The target, an SMI1/KNR4 family protein from Pseudomonadota: MNIKSISGVAEINKGATQNELISLEVQLGNSIPSEYRTLLENANGFALKNGLIVYPTAEIFERNETFEVTEYAPGYLAIGDDSGGRAILISIEGNGVYLVDQGSMDPDEFELLSPTLSDWILQGCKLV

The starting binder, a nanobody (VHH): QVQLQESGGGLVQAGGSLRLSCTTSGRTSGIVLMSWFRQAPGEEREFVGAISWNGRITYYADSVKGRFTISRDNAKNTFYLQMNSLKTEDTAVYYCAALEKGPIFEEENFPYWGQGTQVTVSS

Computed backbone of the complex, before any changes:
Amino acid sequence: MNIKSISGVAEINKGATQNELISLEVQLGNSIPSEYRTLLENANGFALKNGLIVYPTAEIFERNETFEVTEYAPGYLAIGDDSGGRAILISIEGNGVYLVDQGSMDPDEFELLSPTLSDWILQGCKLV
Amino acid sequence: QVQLQESGGGLVQAGGSLRLSCTTSGRTSGIVLMSWFRQAPGEEREFVGAISWNGRITYYADSVKGRFTISRDNAKNTFYLQMNSLKTEDTAVYYCAALEKGPIFEEENFPYWGQGTQVTVSS
Repeated sequence: MNIKSISGVAEINKGATQNELISLEVQLGNSIPSEYRTLLENANGFALKNGLIVYPTAEIFERNETFEVTEYAPGYLAIGDDSGGRAILISIEGNGVYLVDQGSMDPDEFELLSPTLSDWILQGCKLV
Repeated sequence: QVQLQESGGGLVQAGGSLRLSCTTSGRTSGIVLMSWFRQAPGEEREFVGAISWNGRITYYADSVKGRFTISRDNAKNTFYLQMNSLKTEDTAVYYCAALEKGPIFEEENFPYWGQGTQVTVSS
């Protein structure tokens, strides 16, 4: 995954260490998908000038707790947000990148952004 | 707050096995994982392994990987450390600890600890 080639990058963190990834998975109580693990290994969070934020490992558990993802959207993981009240979700066991209102966190209202995380990154993390 | 109590320590021959227990009581909301640490005389306390609160994810220090197993019995509010193929260097006081969030490998991040139980491995 090549984060540096995305148009409008504001900030890119260095890749996550294996200890950071292990700490995340133990705290979540789930393994993270391999594509997401690869993303975090390449950049432990990044931000675009349009307000998109992809969370670093240190924030992922807390953000998912705050949004109550386990309760309202079981099987999904919030990996970022648009800085405008919507969260970016992936499926823990499936595929797809989704957008949803943080306040509802309702699977019936998920908007599909991309069929896979790798494709979403390749297309420049578009929110439409 | 959560209270932790270890039991099951004792004297065992090298190559033998021992199972430690960590019984939890009190408020456990907010706890995301339980870890085992150990401290040999004159040494710093070191990470042994961790288990997520739901029991699905475990992780072990390299020195014990393949010999020790952490598990949870939800019905008894108890976590176990099964120690097999014990070596004299496994002699230590063993502690269970609980974490609400943060890095899992450093003892200073854990707010809740048991009193410890002594394990002595004789040759």

The site was a mostly helical patch, running from target N19 to Q27 and on into a loop at G29 and N30, with F61 nearby. Numbering is sequential along each chain and follows no antibody scheme. All structures and changes in binding described here were computed from predicted interfaces, and none was measured.

In the starting design, binder L33, S52, I57 and I104 gathered around target V26. From CDR1, V32 lay against target Q27 and F61. In CDR2, N54 and R56 hydrogen-bonded to the target loop, and Y59 rested on target I22. In CDR3, the G102 backbone bonded to target Q27, while F105 covered target N19 and I22. Each variant was compared with the template, the best design up to that point.

## Variant 1: positions 33 and 104

L33->I + I104->N was predicted to weaken binding. Both original side chains touched target V26, and I104 also met target S23. The variant could not be placed reliably, so its contacts were unknown. Either altered branching at 33 or a polar amide at 104 could have disturbed the packing around V26.

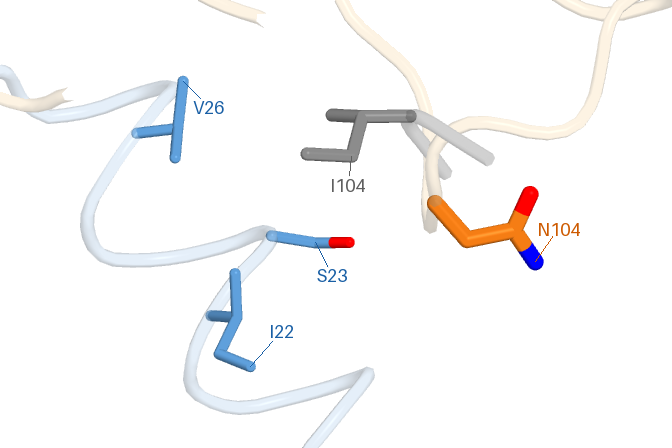
I104->N beside target I22, S23 and V26, with the variant laid onto the template's pose, the old side chain gray, the new one orange and target residues blue. Only one of the repeated predictions is pictured each time, with dashes for its possible hydrogen bonds; the text goes by what most predictions agree on, which may be fewer bonds.

## Variant 2: position 57

With I57->L, predicted affinity was much lower. In CDR2, I57 spanned target E25, V26, G29 and N30, where helix gives way to loop. Leucine yielded no dependable pose. It matches isoleucine in size but branches farther from the backbone, which suggested that shape mattered here.

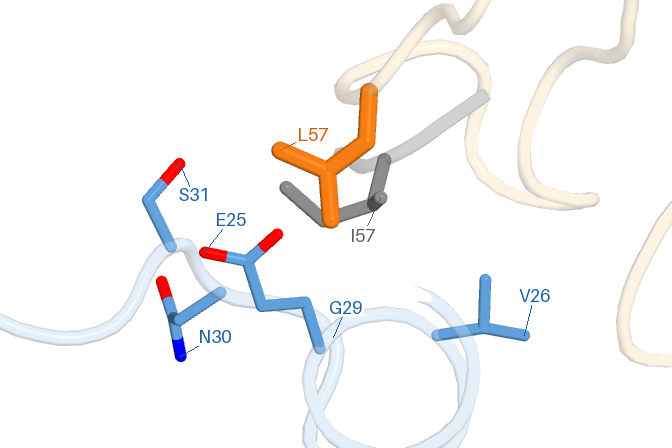
I57->L with target E25, V26, G29, N30 and S31.

## Variant 3: positions 51 and 104

I51->L + I104->H lowered predicted affinity sharply. Binder I51 in CDR2 only grazed target V26, whereas I104 sat against S23 and V26. The new binding geometry was uncertain. A polar ring may have been a poor replacement for aliphatic I104, but the two substitutions were not separated.

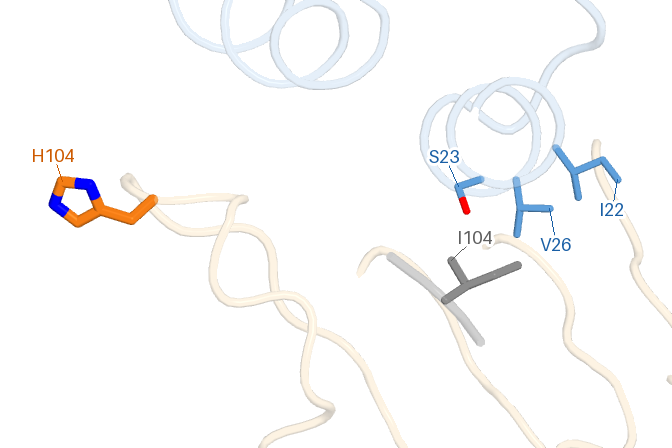
I104->H laid onto the template's pose, near target I22, S23 and V26.

## Variant 4: position 56

R56->I was predicted to weaken binding greatly. The CDR2 arginine had hydrogen-bonded to target N30, which a short hydrocarbon side chain cannot do. Losing that bond was a plausible cause, though no trustworthy pose was available to confirm it.

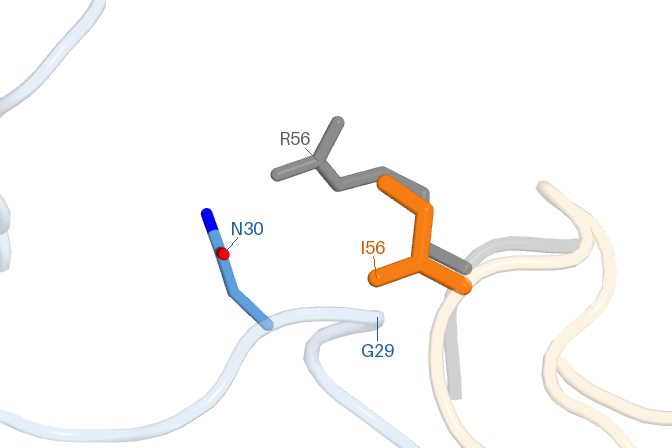
R56->I beside target G29 and N30.

## Variant 5: position 32

Predicted affinity fell steeply with V32->E. Valine had offered a small nonpolar surface to target Q27 and F61, and the glutamate variant had no well-defined placement. A longer, charged side chain may have been costly to bury beside an aromatic ring.

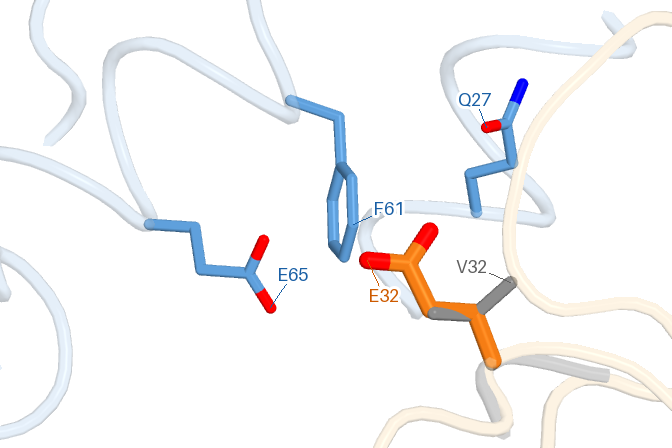
V32->E superimposed on the template's pose, with target Q27, F61 and E65.

## Variant 6: positions 56 and 104

R56->I + I104->R gave much lower predicted affinity. The pair removed the side chain that bonded to target N30 and introduced a long, charged one where isoleucine had met target S23 and V26. The new contacts were unresolved. Because R56->I alone had been very damaging, little could be inferred about arginine at 104.

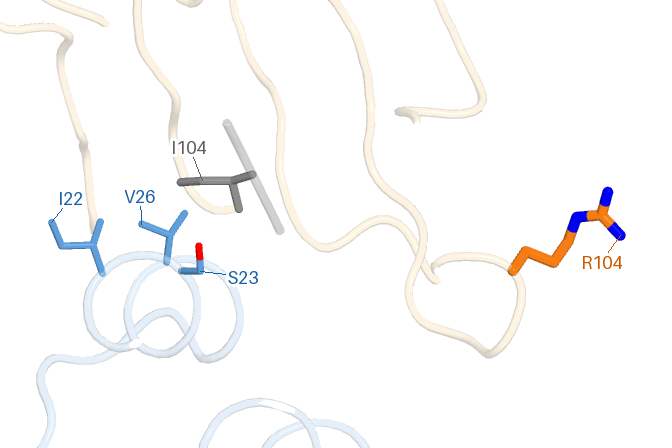
I104->R laid onto the template's pose, with target I22, S23 and V26.

## Variant 7: position 103

P103->R was predicted to weaken binding severely. This CDR3 proline made only glancing contact with target S23, and the variant could not be positioned with confidence. So little contact did not explain the loss. Proline restricts the backbone and may have held its neighbors, G102 and I104, in place.

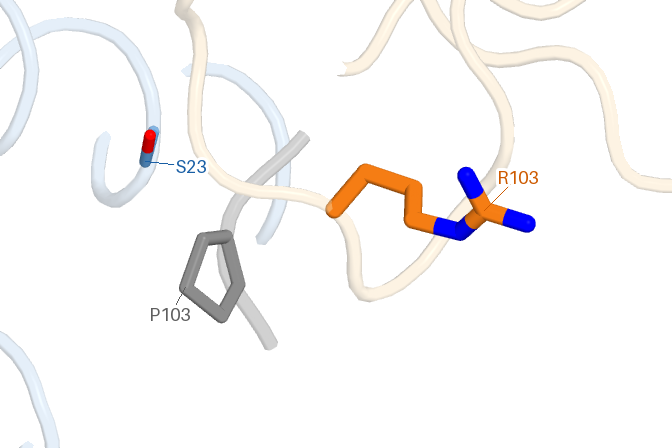
P103->R near target S23.

## Variant 8: positions 104 and 110

For I104->F + F110->Y, predicted affinity was far below the template's. Binder I104 had fitted against target S23 and V26, while F110, also in CDR3, had no consistent target contact. No reliable complex emerged. A bulky ring at 104 might have crowded the helix, although this pair alone could not assign the cause.

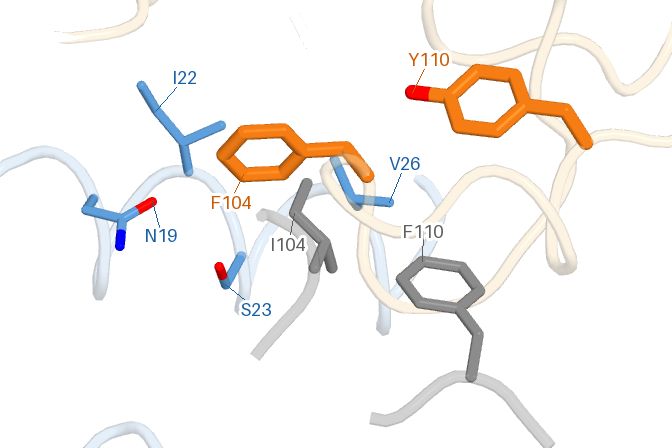
I104->F + F110->Y with target N19, I22, S23 and V26.

## Variant 9: position 110

On its own, F110->Y was predicted to strengthen binding, and the variant replaced the starting design as the template. Neither ring touched the target consistently, so contacts did not explain the benefit of the added hydroxyl. The result did point to I104->F as the likely liability in the preceding pair.

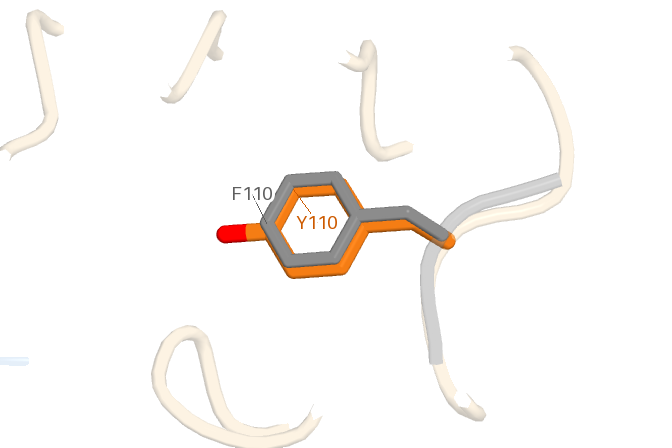
F110->Y, with no target residue close enough to be drawn.

## Variant 10: position 104

I104->N left predicted affinity much lower. In the new template, I104 lay against target S23 and V26, and its backbone hydrogen-bonded to S23. Asparagine gave no credible pose. Since it is roughly similar in size, the loss of nonpolar surface against V26 was a reasonable explanation.

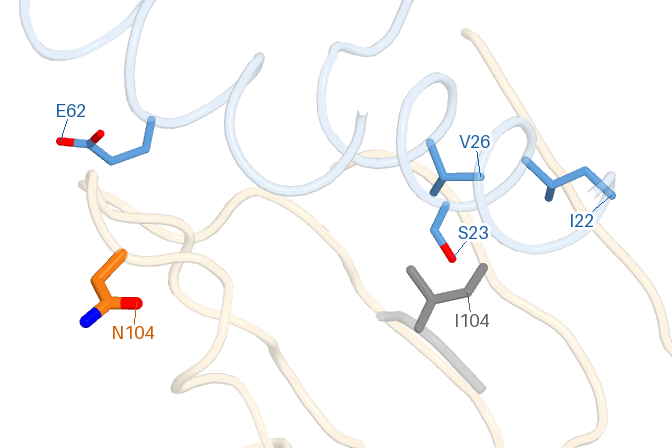
I104->N overlaid on the template's pose, with target I22, S23, V26 and E62.

## Variant 11: position 103

P103->A was predicted to weaken binding substantially. Proline had just brushed target S23, and alanine made no lasting contact, but the interface shifted elsewhere. Binder V32 left target Q27 and F61 for V26, and binder L33 lost its contact with Q27. New hydrogen bonds joined binder Y59 to target E25 and the F105 backbone to target S23, evidently without compensating. As with arginine here, the result suggested that proline supported the shape of CDR3.

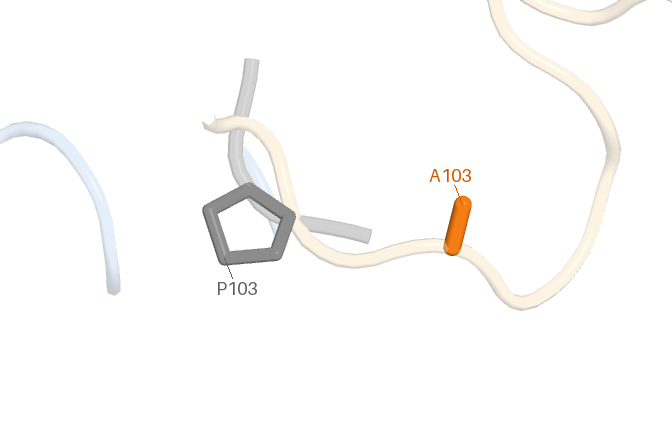
P103->A, with the old binder laid onto the new pose and no target residue near enough to draw.

## Variant 12: positions 30 and 101

Predicted affinity was higher with G30->S + K101->L, and both substitutions joined F110->Y in the template. In CDR3, K101 had scarcely reached target Q27, whereas L101 settled against target F61. Binder position 30, in CDR1, had no stable target contact before or after. Leucine against an aromatic ring offered a plausible hydrophobic gain, but neither substitution was tested alone.

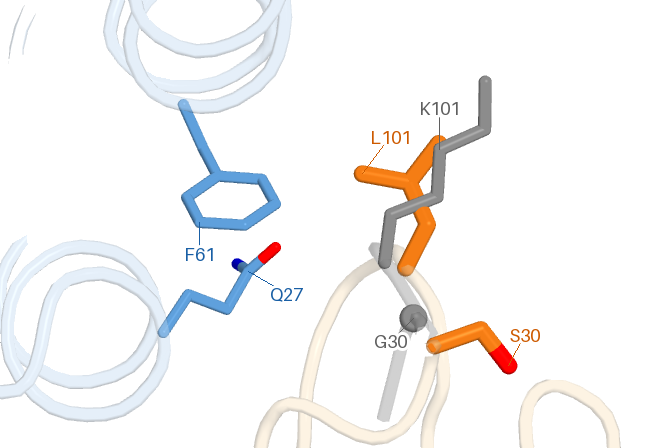
G30->S + K101->L with target Q27 and F61.

## Variant 13: position 102

G102->A caused a large drop in predicted affinity. Glycine had hydrogen-bonded through its backbone to target Q27, and the alanine variant's placement was uncertain. Even a methyl group may have obstructed that close approach or disfavored a backbone conformation open to glycine.

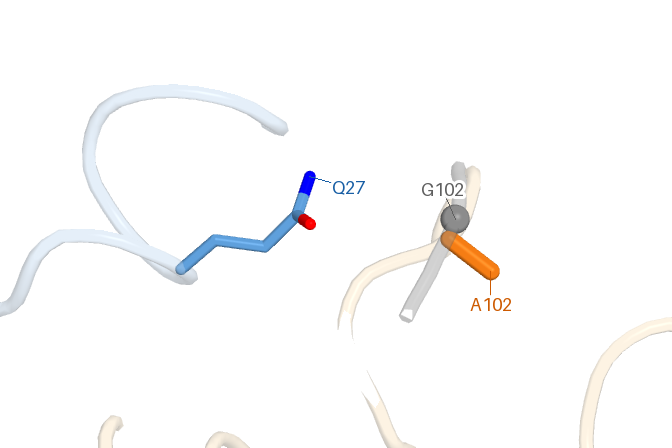
G102->A laid onto the template's pose, beside target Q27.

## Variant 14: position 57

Applied to the updated template, I57->L was again predicted to weaken binding greatly. Isoleucine still bridged target E25, V26, G29 and N30, and leucine once more gave no dependable pose. The same result in two backgrounds supported a preference for isoleucine's branching pattern.

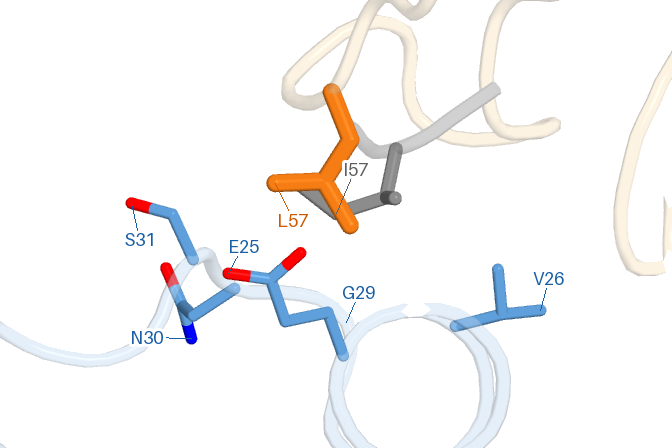
I57->L among target E25, V26, G29, N30 and S31.

## Variant 15: positions 101 and 102

With L101->S + G102->S, predicted affinity was far lower. The template used L101 to cover target F61 and the G102 backbone to bond with target Q27; the variant's contacts could not be established. Serine offers little nonpolar surface at 101 and adds a side chain at 102, where alanine had been poorly tolerated. Either could have contributed.

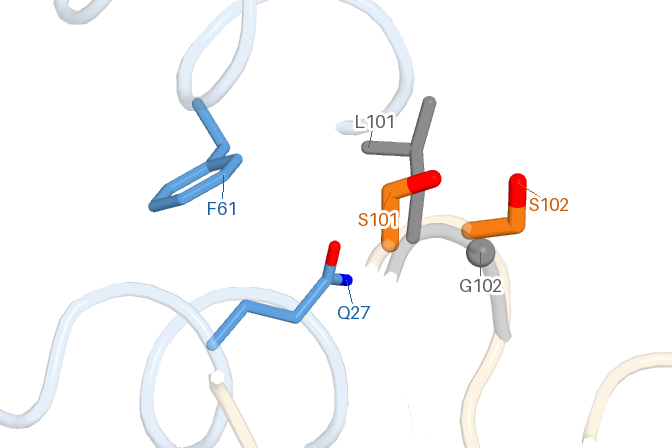
L101->S + G102->S superimposed on the template's pose, with target Q27 and F61.

## Variant 16: position 33

L33->A was predicted to strengthen binding and was kept. The CDR1 leucine had pressed against target V26 and Q27, while alanine only skimmed V26. Meanwhile, binder L101 gained a contact with target E62. The smaller side chain may have let CDR3 settle more favorably, outweighing the local contact it gave up.

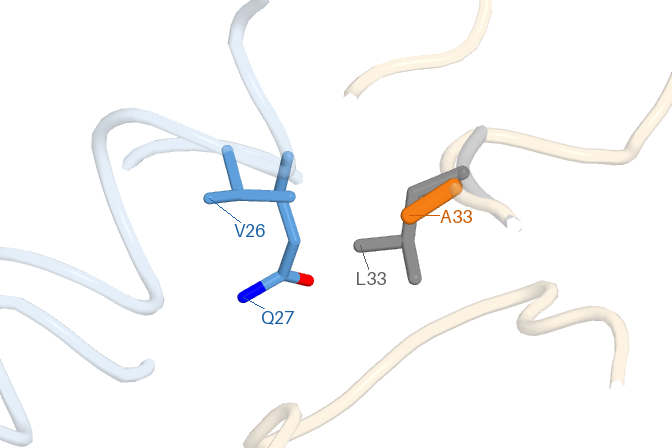
L33->A beside target V26 and Q27.

## The resulting design and the target's preferences

The best design overall carried G30->S + L33->A + K101->L + F110->Y. Its predicted affinity was much higher than the starting design's, and its interface was modelled with confidence.

Its sequence: QVQLQESGGGLVQAGGSLRLSCTTSGRTSSIVAMSWFRQAPGEEREFVGAISWNGRITYYADSVKGRFTISRDNAKNTFYLQMNSLKTEDTAVYYCAALELGPIFEEENYPYWGQGTQVTVSS

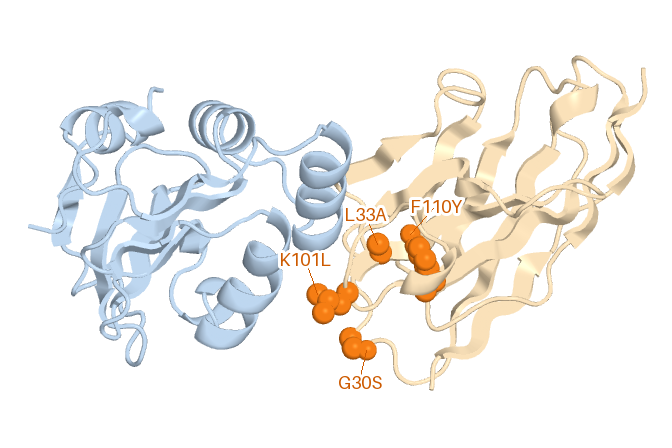
The whole final complex, with the target pale blue, the binder pale orange and side chains that differ from the start as orange spheres.

The predictions favored closely fitted nonpolar side chains along the target helix: binder I57 and I104 around target V26, accompanied by S52, with Y59 and F105 over target I22. They also favored nonpolar cover for target F61, supplied by binder V32 and L101. Hydrogen bonds ran from binder N54 and R56 to the target G29 backbone and N30, respectively, and from the G102 and I104 backbones to target Q27 and S23. Binder S52, N54, Y59 and F105 were never varied, so their roles rested on modelled contacts alone.

Around these contacts, the predictions preferred glycine at binder position 102, proline at 103, alanine over leucine at 33 and tyrosine over phenylalanine at 110. They argued against glutamate at 32, isoleucine at 56, polar or probably bulky replacements at 104, and even the seemingly conservative leucine at 57.